# A nanobody against the helical face of a TIM barrel protein

The surface covered by this nanobody is formed by a helix near the target's C-terminus, a neighbouring helix and the adjoining loops. It combines exposed hydrophobic side chains with many lysines and arginines. The target is a xylose isomerase-like TIM barrel domain-containing protein from Planctomycetota, and the sequence may represent just one domain.

Target sequence: MMGVCLDTCHIYAAGYDIATPKGYSRTMEEFDDLIGLERLLAFHVNDSKKGLGSRVDRHEHIGKGCIGIGAFRSLMRDKRFRAVPMALETPKEDDMDVVNLKLLRSLRKGRS

Starting nanobody: EVQLVESGGGLVQAGGSLRLSCVASGINVRDEFLAWYRQPPGNERDWVATIFRGTIYYADSVKGRFTVSRDNAKNTLYLQMNSLEPEDTATYYCWDIDNDIWGQGTLVTVSS

Computed backbone of the complex, before any changes:
Amino acid sequence: MMGVCLDTCHIYAAGYDIATPKGYSRTMEEFDDLIGLERLLAFHVNDSKKGLGSRVDRHEHIGKGCIGIGAFRSLMRDKRFRAVPMALETPKEDDMDVVNLKLLRSLRKGRS
Amino acid sequence: EVQLVESGGGLVQAGGSLRLSCVASGINVRDEFLAWYRQPPGNERDWVATIFRGTIYYADSVKGRFTVSRDNAKNTLYLQMNSLEPEDTATYYCWDIDNDIWGQGTLVTVSS
Repeated sequence: MMGVCLDTCHIYAAGYDIATPKGYSRTMEEFDDLIGLERLLAFHVNDSKKGLGSRVDRHEHIGKGCIGIGAFRSLMRDKRFRAVPMALETPKEDDMDVVNLKLLRSLRKGRS
Repeated sequence: EVQLVESGGGLVQAGGSLRLSCVASGINVRDEFLAWYRQPPGNERDWVATIFRGTIYYADSVKGRFTVSRDNAKNTLYLQMNSLEPEDTATYYCWDIDNDIWGQGTLVTVSS
């Protein structure tokens, strides 16, 4: 069985409006209907320099791009994905990987 | 030993303002990843804001109305809440993300 990696910037650029709670829910429901969440092996977690539907995949630091922090809060709180690996492909500057990862952790409830 | 103590909660009318304090010991607020969370009555804790060094991130629901600041000399993190709405009614917590330490919370009630 082949698996899929979802890139938050890529799907946003393709027109999936994960930036809103309804758009996030609809996107994941469509993925589950068409592909199946069991085939989801990983996320690439990136904000976007470009707007919804732009067809341009340009990564930005979490919360600094056009997607905004709300999508990442939805993702980090989604219990279906707790065991799914997540990796950054955000721009490489100074220690920004550390900052972006800690920001993502801060969006979860502090209780496990 | 890390300890966080919130204060400044109370009853305020809609449209009003309130400033919360989180006094830290065992860490320097200057250097830590800190967050404000809130728990509305009967609901789960919800993210409000995160601060690291000079960068602050806000939830969309509070952006423009709430401001995080700190006083390094008093080792205190602040949350200035303006234009309060009944939906802001909650127990507010500060959280040290790296040490996974929460304060006891301070209750804010916004009356219509």

Every structure and binding effect described here is computed, not measured. Residues are numbered sequentially along each chain, not by an antibody scheme. All swaps are in the binder, and each candidate is made from and compared with the current lead, initially the starting nanobody.

## D98E

Computed binding goes down sharply with D98E. In the lead, D98 of CDR3 lies against target K102 and forms a salt bridge with it. Glutamate keeps the charge but adds a methylene group, and the candidate has no reliably modelled position on the target. The reach of the acid probably matters as well as its charge.

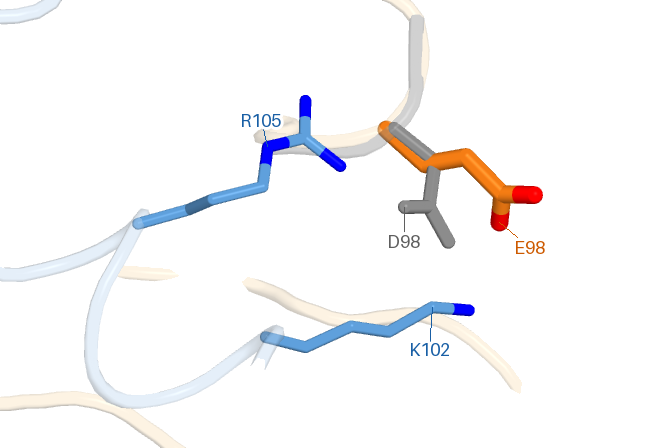
D98E near target K102 and R105, with the old side chain in gray, the new one in orange and target residues in blue. In every panel, a dashed line is a polar contact in that particular model; some don't hold up in repeat predictions, and the text doesn't count them.

## T50N/Y57P/Y58H/D100M

T50N/Y57P/Y58H/D100M is predicted to bind far worse. In the lead's CDR2, T50 touches target L103 and S106 and hydrogen-bonds to the latter, while Y57 rests on target K64 and L103. Binder Y58 only grazes target I69, and D100 has no lasting partner. Proline removes an aromatic ring and constrains the backbone, a plausible cost, but the new complex is too uncertain to inspect and the swaps cannot be separated.

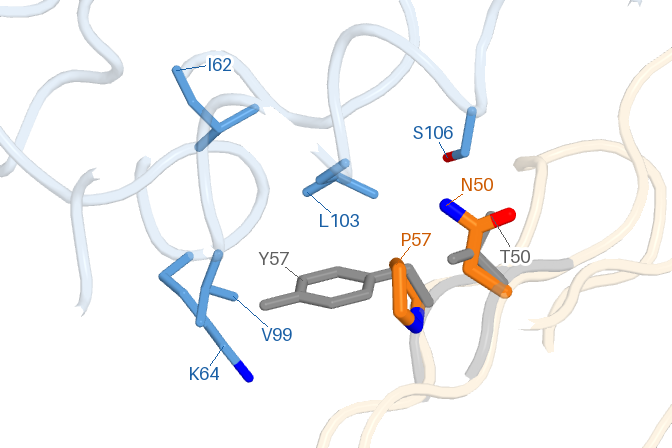
Y57P and T50N with target K64, L103 and S106.

## R53Y/T55G/Y57M/W95Y

The modelled interaction gets much weaker with R53Y/T55G/Y57M/W95Y, and no dependable complex emerges. Tyrosine cannot reproduce the salt bridge from binder R53 to target D95. The candidate also replaces Y57 and shrinks W95, the CDR3 residue covering target S106 and G110, while T55 has only a marginal contact with target K64 to lose. Any of these changes may contribute.

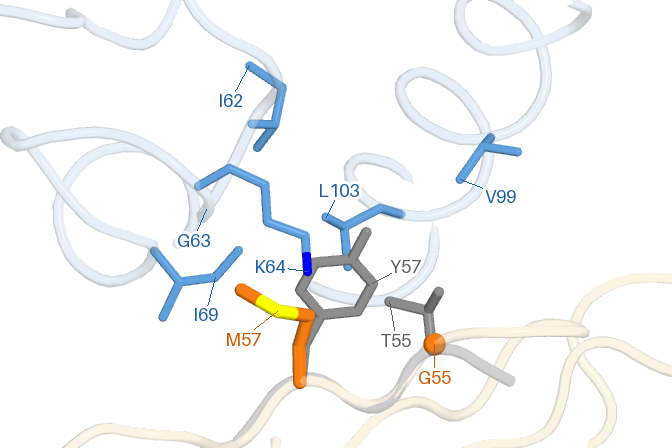
Y57M and T55G beside target K64, V99 and L103.

## D100F

On its own, D100F is predicted to be severely damaging. Binder D100 makes no steady contact in the lead and the candidate's placement is uncertain, so contacts do not explain the result. The aspartate may support the shape of CDR3 or complement the target's overall positive charge in this region.

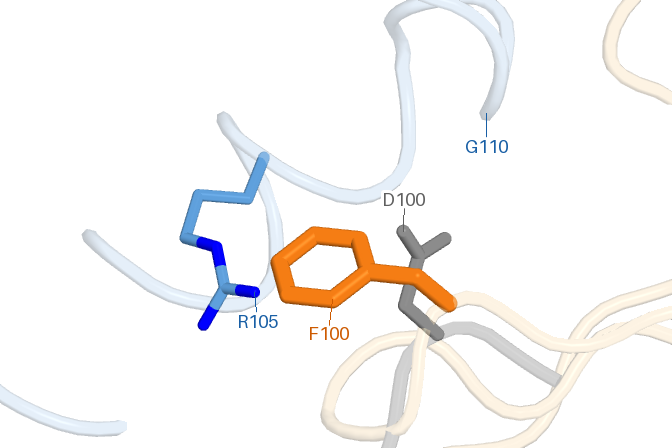
D100F near target R105 and G110.

## T50S/T55P/Y57R/I97P

T50S/T55P/Y57R/I97P is predicted to impair binding greatly, leaving no credible arrangement of the two chains. In the lead, I97 of CDR3 contacts target R105 and S106, and its backbone hydrogen-bonds to R105. Prolines here and at 55 could distort their loops. Serine also trims T50's methyl group, and arginine at 57 brings positive charge toward target K64, so there are several possible causes.

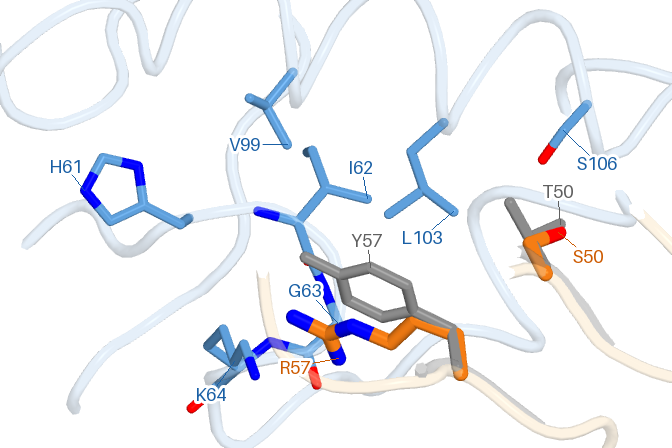
Y57R and T50S with target K64, L103 and S106.

## D98W

With D98W, computed binding drops steeply and the binder cannot be placed with confidence. A bulky, neutral indole cannot form the aspartate's salt bridge to target K102. Taken with D98E, this suggests that the position needs a side chain that is both short and acidic.

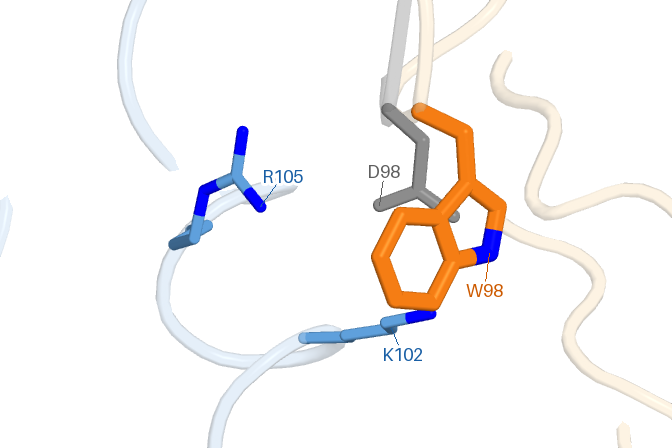
D98W beside target K102 and R105.

## T50Y

The single swap T50Y is predicted to bind much worse. Threonine fits against target L103 and S106, offering a methyl group for nonpolar contact and a hydroxyl for hydrogen bonding. Tyrosine carries its hydroxyl much farther out, on a rigid ring. Crowding against the helix is a likely explanation, although there is no trustworthy model to show it.

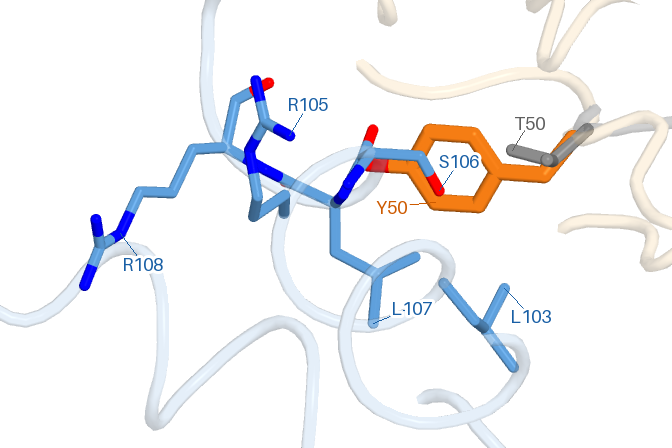
T50Y with target L103, S106 and L107.

## F33V/T55M/Y57M/I97E

F33V/T55M/Y57M/I97E makes the modelled interaction far weaker, with no settled binding geometry. In the lead, F33 of CDR1 spans target V99, K102 and L103. Valine shortens that reach, methionines replace both T55 and Y57, and glutamate puts a charge in place of the nonpolar I97. With all three CDRs altered, no individual swap can be blamed.

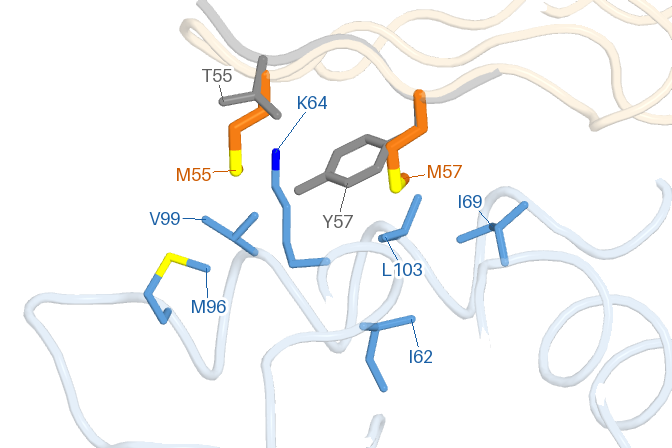
Y57M and T55M near target K64, M96, V99 and L103.

## F52S/Y58L/W95Y/I97R

F52S/Y58L/W95Y/I97R is predicted to be highly damaging. Serine removes the CDR2 ring that sits on target V99, tyrosine offers less surface than W95, and leucine alters a position at the fringe of the interface. Arginine at 97 may also be repelled by target R105. These remain inferences from the lead, since the candidate's own complex is unreliable.

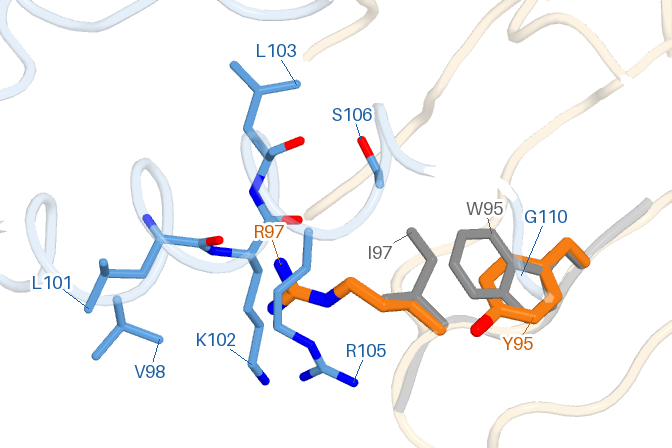
I97R and W95Y with target K102, R105, S106 and G110.

## T50S/R53S/Y57F/D98E

Computed binding falls a long way with T50S/R53S/Y57F/D98E, and the binder's position is again unresolved. T50S and Y57F each remove only a small group, whereas R53S gives up the charge that pairs with target D95. Because D98E alone already causes a large predicted loss, this candidate says little about the other swaps.

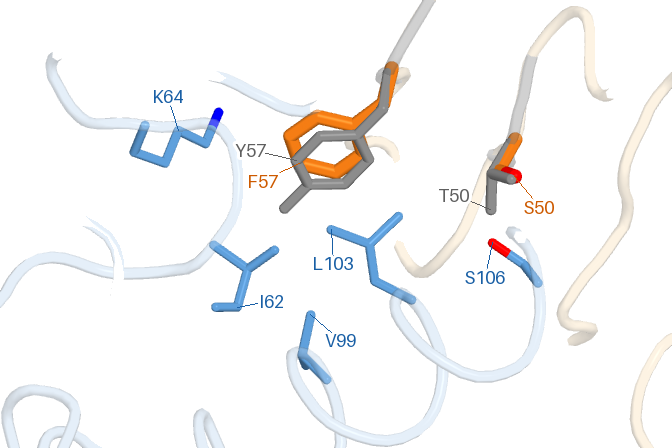
Y57F and T50S beside target K64, L103 and S106.

## F33L

F33L is predicted to improve binding, and this candidate becomes the current lead. Leucine keeps the contact with target K102 but no longer reaches V99 or L103. Nearby, binder F52 gains contacts with target V98 and K102. Binder W95 now touches target R108, while the framework residue Y37 loses its hydrogen bond to the R108 backbone.

The smaller side chain may let its neighbours settle more comfortably against the helix. A residue can thus touch less of the target and still benefit the modelled interface.

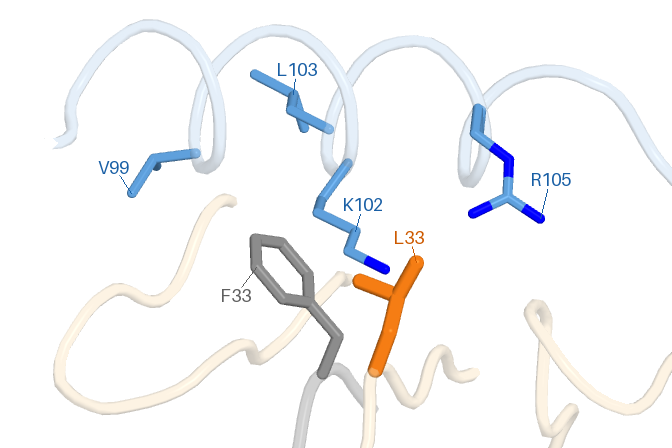
F33L with target V99, K102 and L103.

## T55H

The modelled interaction gets much stronger with T55H, which is carried forward alongside F33L. In the preceding lead, T55 has no persistent contact with the target. Histidine reaches from CDR2 to target V99, which binder position 33 no longer touches. Its flat ring probably covers this hydrophobic side chain while leaving polar nitrogens available to water, a useful combination at an interface edge.

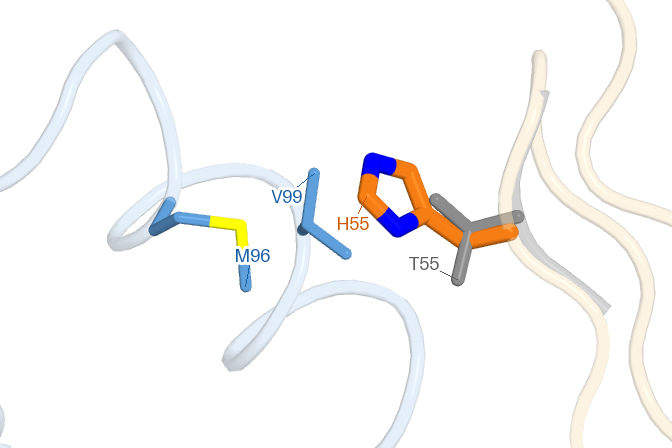
T55H near target M96 and V99.

## L33M/R53S/Y57L/D100N

L33M/R53S/Y57L/D100N is predicted to bind far worse and gives no dependable complex. Methionine is more flexible than the leucine against target K102, serine cannot form a salt bridge to target D95, and leucine lacks Y57's flat ring for covering target K64 and L103. Asparagine neutralizes D100, which only brushes target G110 and S112 in this lead. Their separate costs are unknown.

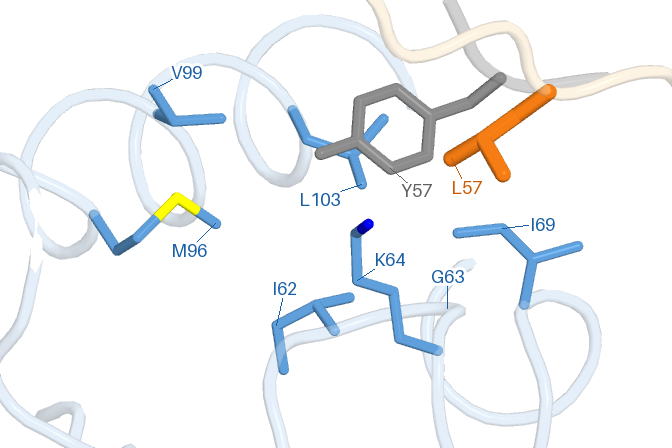
Y57L beside target K64, V99 and L103.

## F52Y/R53K/I97Y/N99T

Computed binding goes up with F52Y/R53K/I97Y/N99T, and all four swaps enter the current lead. Binder Y52 retains contact with target V99 and K102, though not V98, and K53 preserves the salt bridge to target D95. Where I97 touched target R105 and S106, Y97 lies against K102 and R105 and hydrogen-bonds to R105. Position 99 of the binder has no steady contact before or after.

Elsewhere, binder D46 gains a salt bridge to target R77, and D100 gains one to K109 as binder E44 loses its own. Binder Y37 picks up target G110 but loses its hydrogen bond to the L107 backbone, and T50 sits less closely against target S106. The benefit may come from this wider rearrangement and cannot be assigned to one swap.

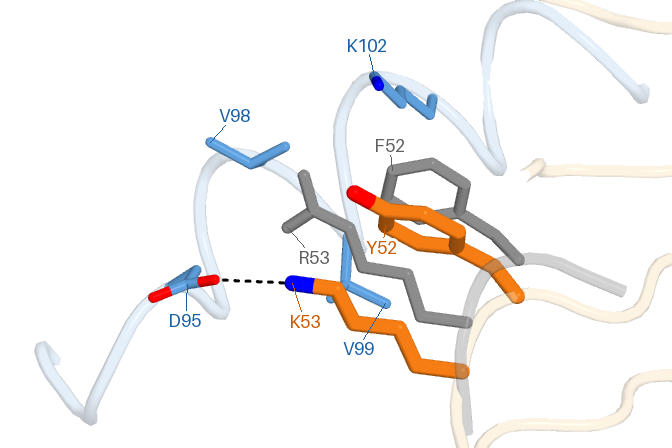
F52Y and R53K with target D95, V98, V99 and K102.

## Y97M

Y97M is predicted to impair binding, so tyrosine stays. Methionine touches more of the target, adding S106 and K109, and the backbone at 97 hydrogen-bonds to K109. Binder L33 and W95 also gain contacts. However, the hydrogen bond to target R105 disappears, binder Y37 loses its hold on target S106 and K109, and binder D46 loses its salt bridge to R73. The added contacts apparently do not compensate for these losses.

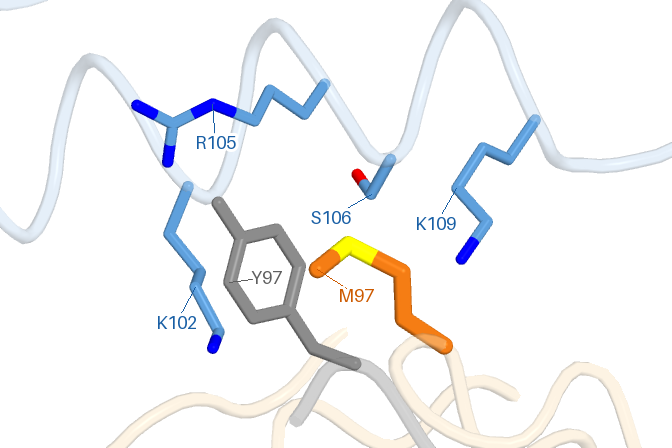
Y97M among target K102, R105, S106 and K109.

## Y97G

Y97G is predicted to be tolerated, with essentially unchanged computed binding, and the current lead is retained. Glycine gives up the ring's contacts but hydrogen-bonds to target R105 through its backbone. Binder W47 gains contact with target R73 and T50 with S106, while K53 loses its salt bridge to D95.

The ring therefore appears dispensable. Isoleucine, tyrosine and glycine at 97 all permit a hydrogen bond to R105, whereas methionine does not, suggesting that this link matters more than bulk.

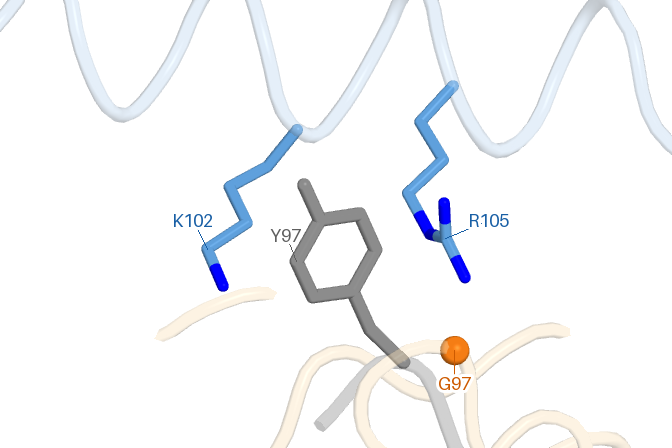
Y97G beside target K102 and R105.

## L33F/Y52N/Y57R/D100S

For L33F/Y52N/Y57R/D100S, the modelled interaction gets much weaker and no convincing placement remains. The candidate reverses the earlier advantageous swap at 33, removes the ring over target V99 and K102, and places arginine near target K64. Serine at 100 also cannot keep the salt bridge to target K109. Lost packing and poorer charge matching could both contribute.

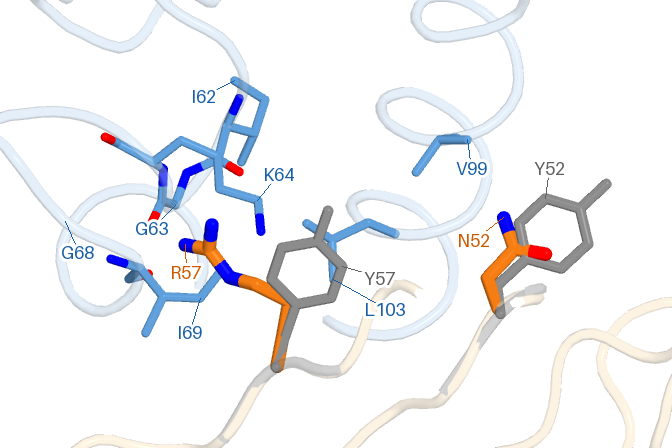
Y57R and Y52N with target K64, V99 and L103.

## Y52K/Y57H/Y97E/D100P

Y52K/Y57H/Y97E/D100P is predicted to be strongly damaging, so the current lead stands. Lysine at 52 brings like charge toward target K102, histidine shrinks the ring at 57, and proline removes the acid paired with target K109. Glutamate at 97 could in principle pair with target R105, but the complex is too uncertain to judge this or any other swap individually.

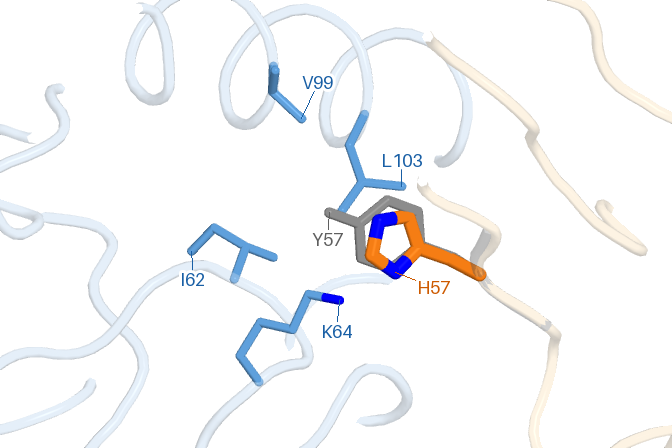
Y57H near target K64, V99 and L103.

## The resulting design

The best design overall carries F33L/F52Y/R53K/T55H/I97Y/N99T. It is predicted to bind far better than the starting nanobody, and its interface is modelled with confidence.

Final nanobody: EVQLVESGGGLVQAGGSLRLSCVASGINVRDELLAWYRQPPGNERDWVATIYKGHIYYADSVKGRFTVSRDNAKNTLYLQMNSLEPEDTATYYCWDYDTDIWGQGTLVTVSS

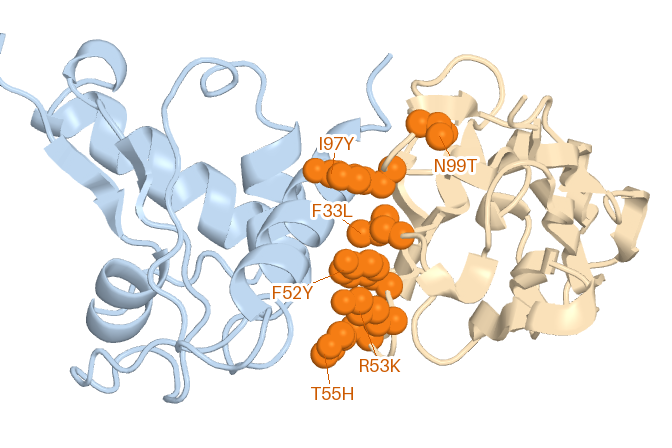
The whole final complex, with the target in pale blue, the binder in pale orange and side chains that differ from the start as orange spheres.

## What this target wants from a binder

The predictions favor close coverage of the target helix running from M96 to K109. Leucine is preferred to phenylalanine at binder position 33, against target K102, and histidine to threonine at 55, over target M96 and V99. A small hydroxyl-bearing residue suits position 50, beside target L103 and S106. The aromatic binder residues Y52, Y57 and W95 complete this surface. Every candidate replacing Y57 is predicted to bind far worse, although none changes it alone.

Around this core, the predictions favor acids facing the target's basic residues: binder D98 with K102, D100 with K109, D46 with R73 and R77, and E44 with K79. A basic residue at binder position 53 complements target D95. The framework also contributes through Y37, W47 and W102, which are never varied here. Position 97 accepts tyrosine or glycine, both of which keep a hydrogen bond to target R105.

The clearest things to avoid, according to the predictions, are a longer or bulkier residue at 98, a large ring at 50, phenylalanine at 100 and methionine at 97. Combined swaps that introduce proline, remove aromatic rings or set positive charge against the target's lysines and arginines also fare poorly, though their individual effects remain unresolved.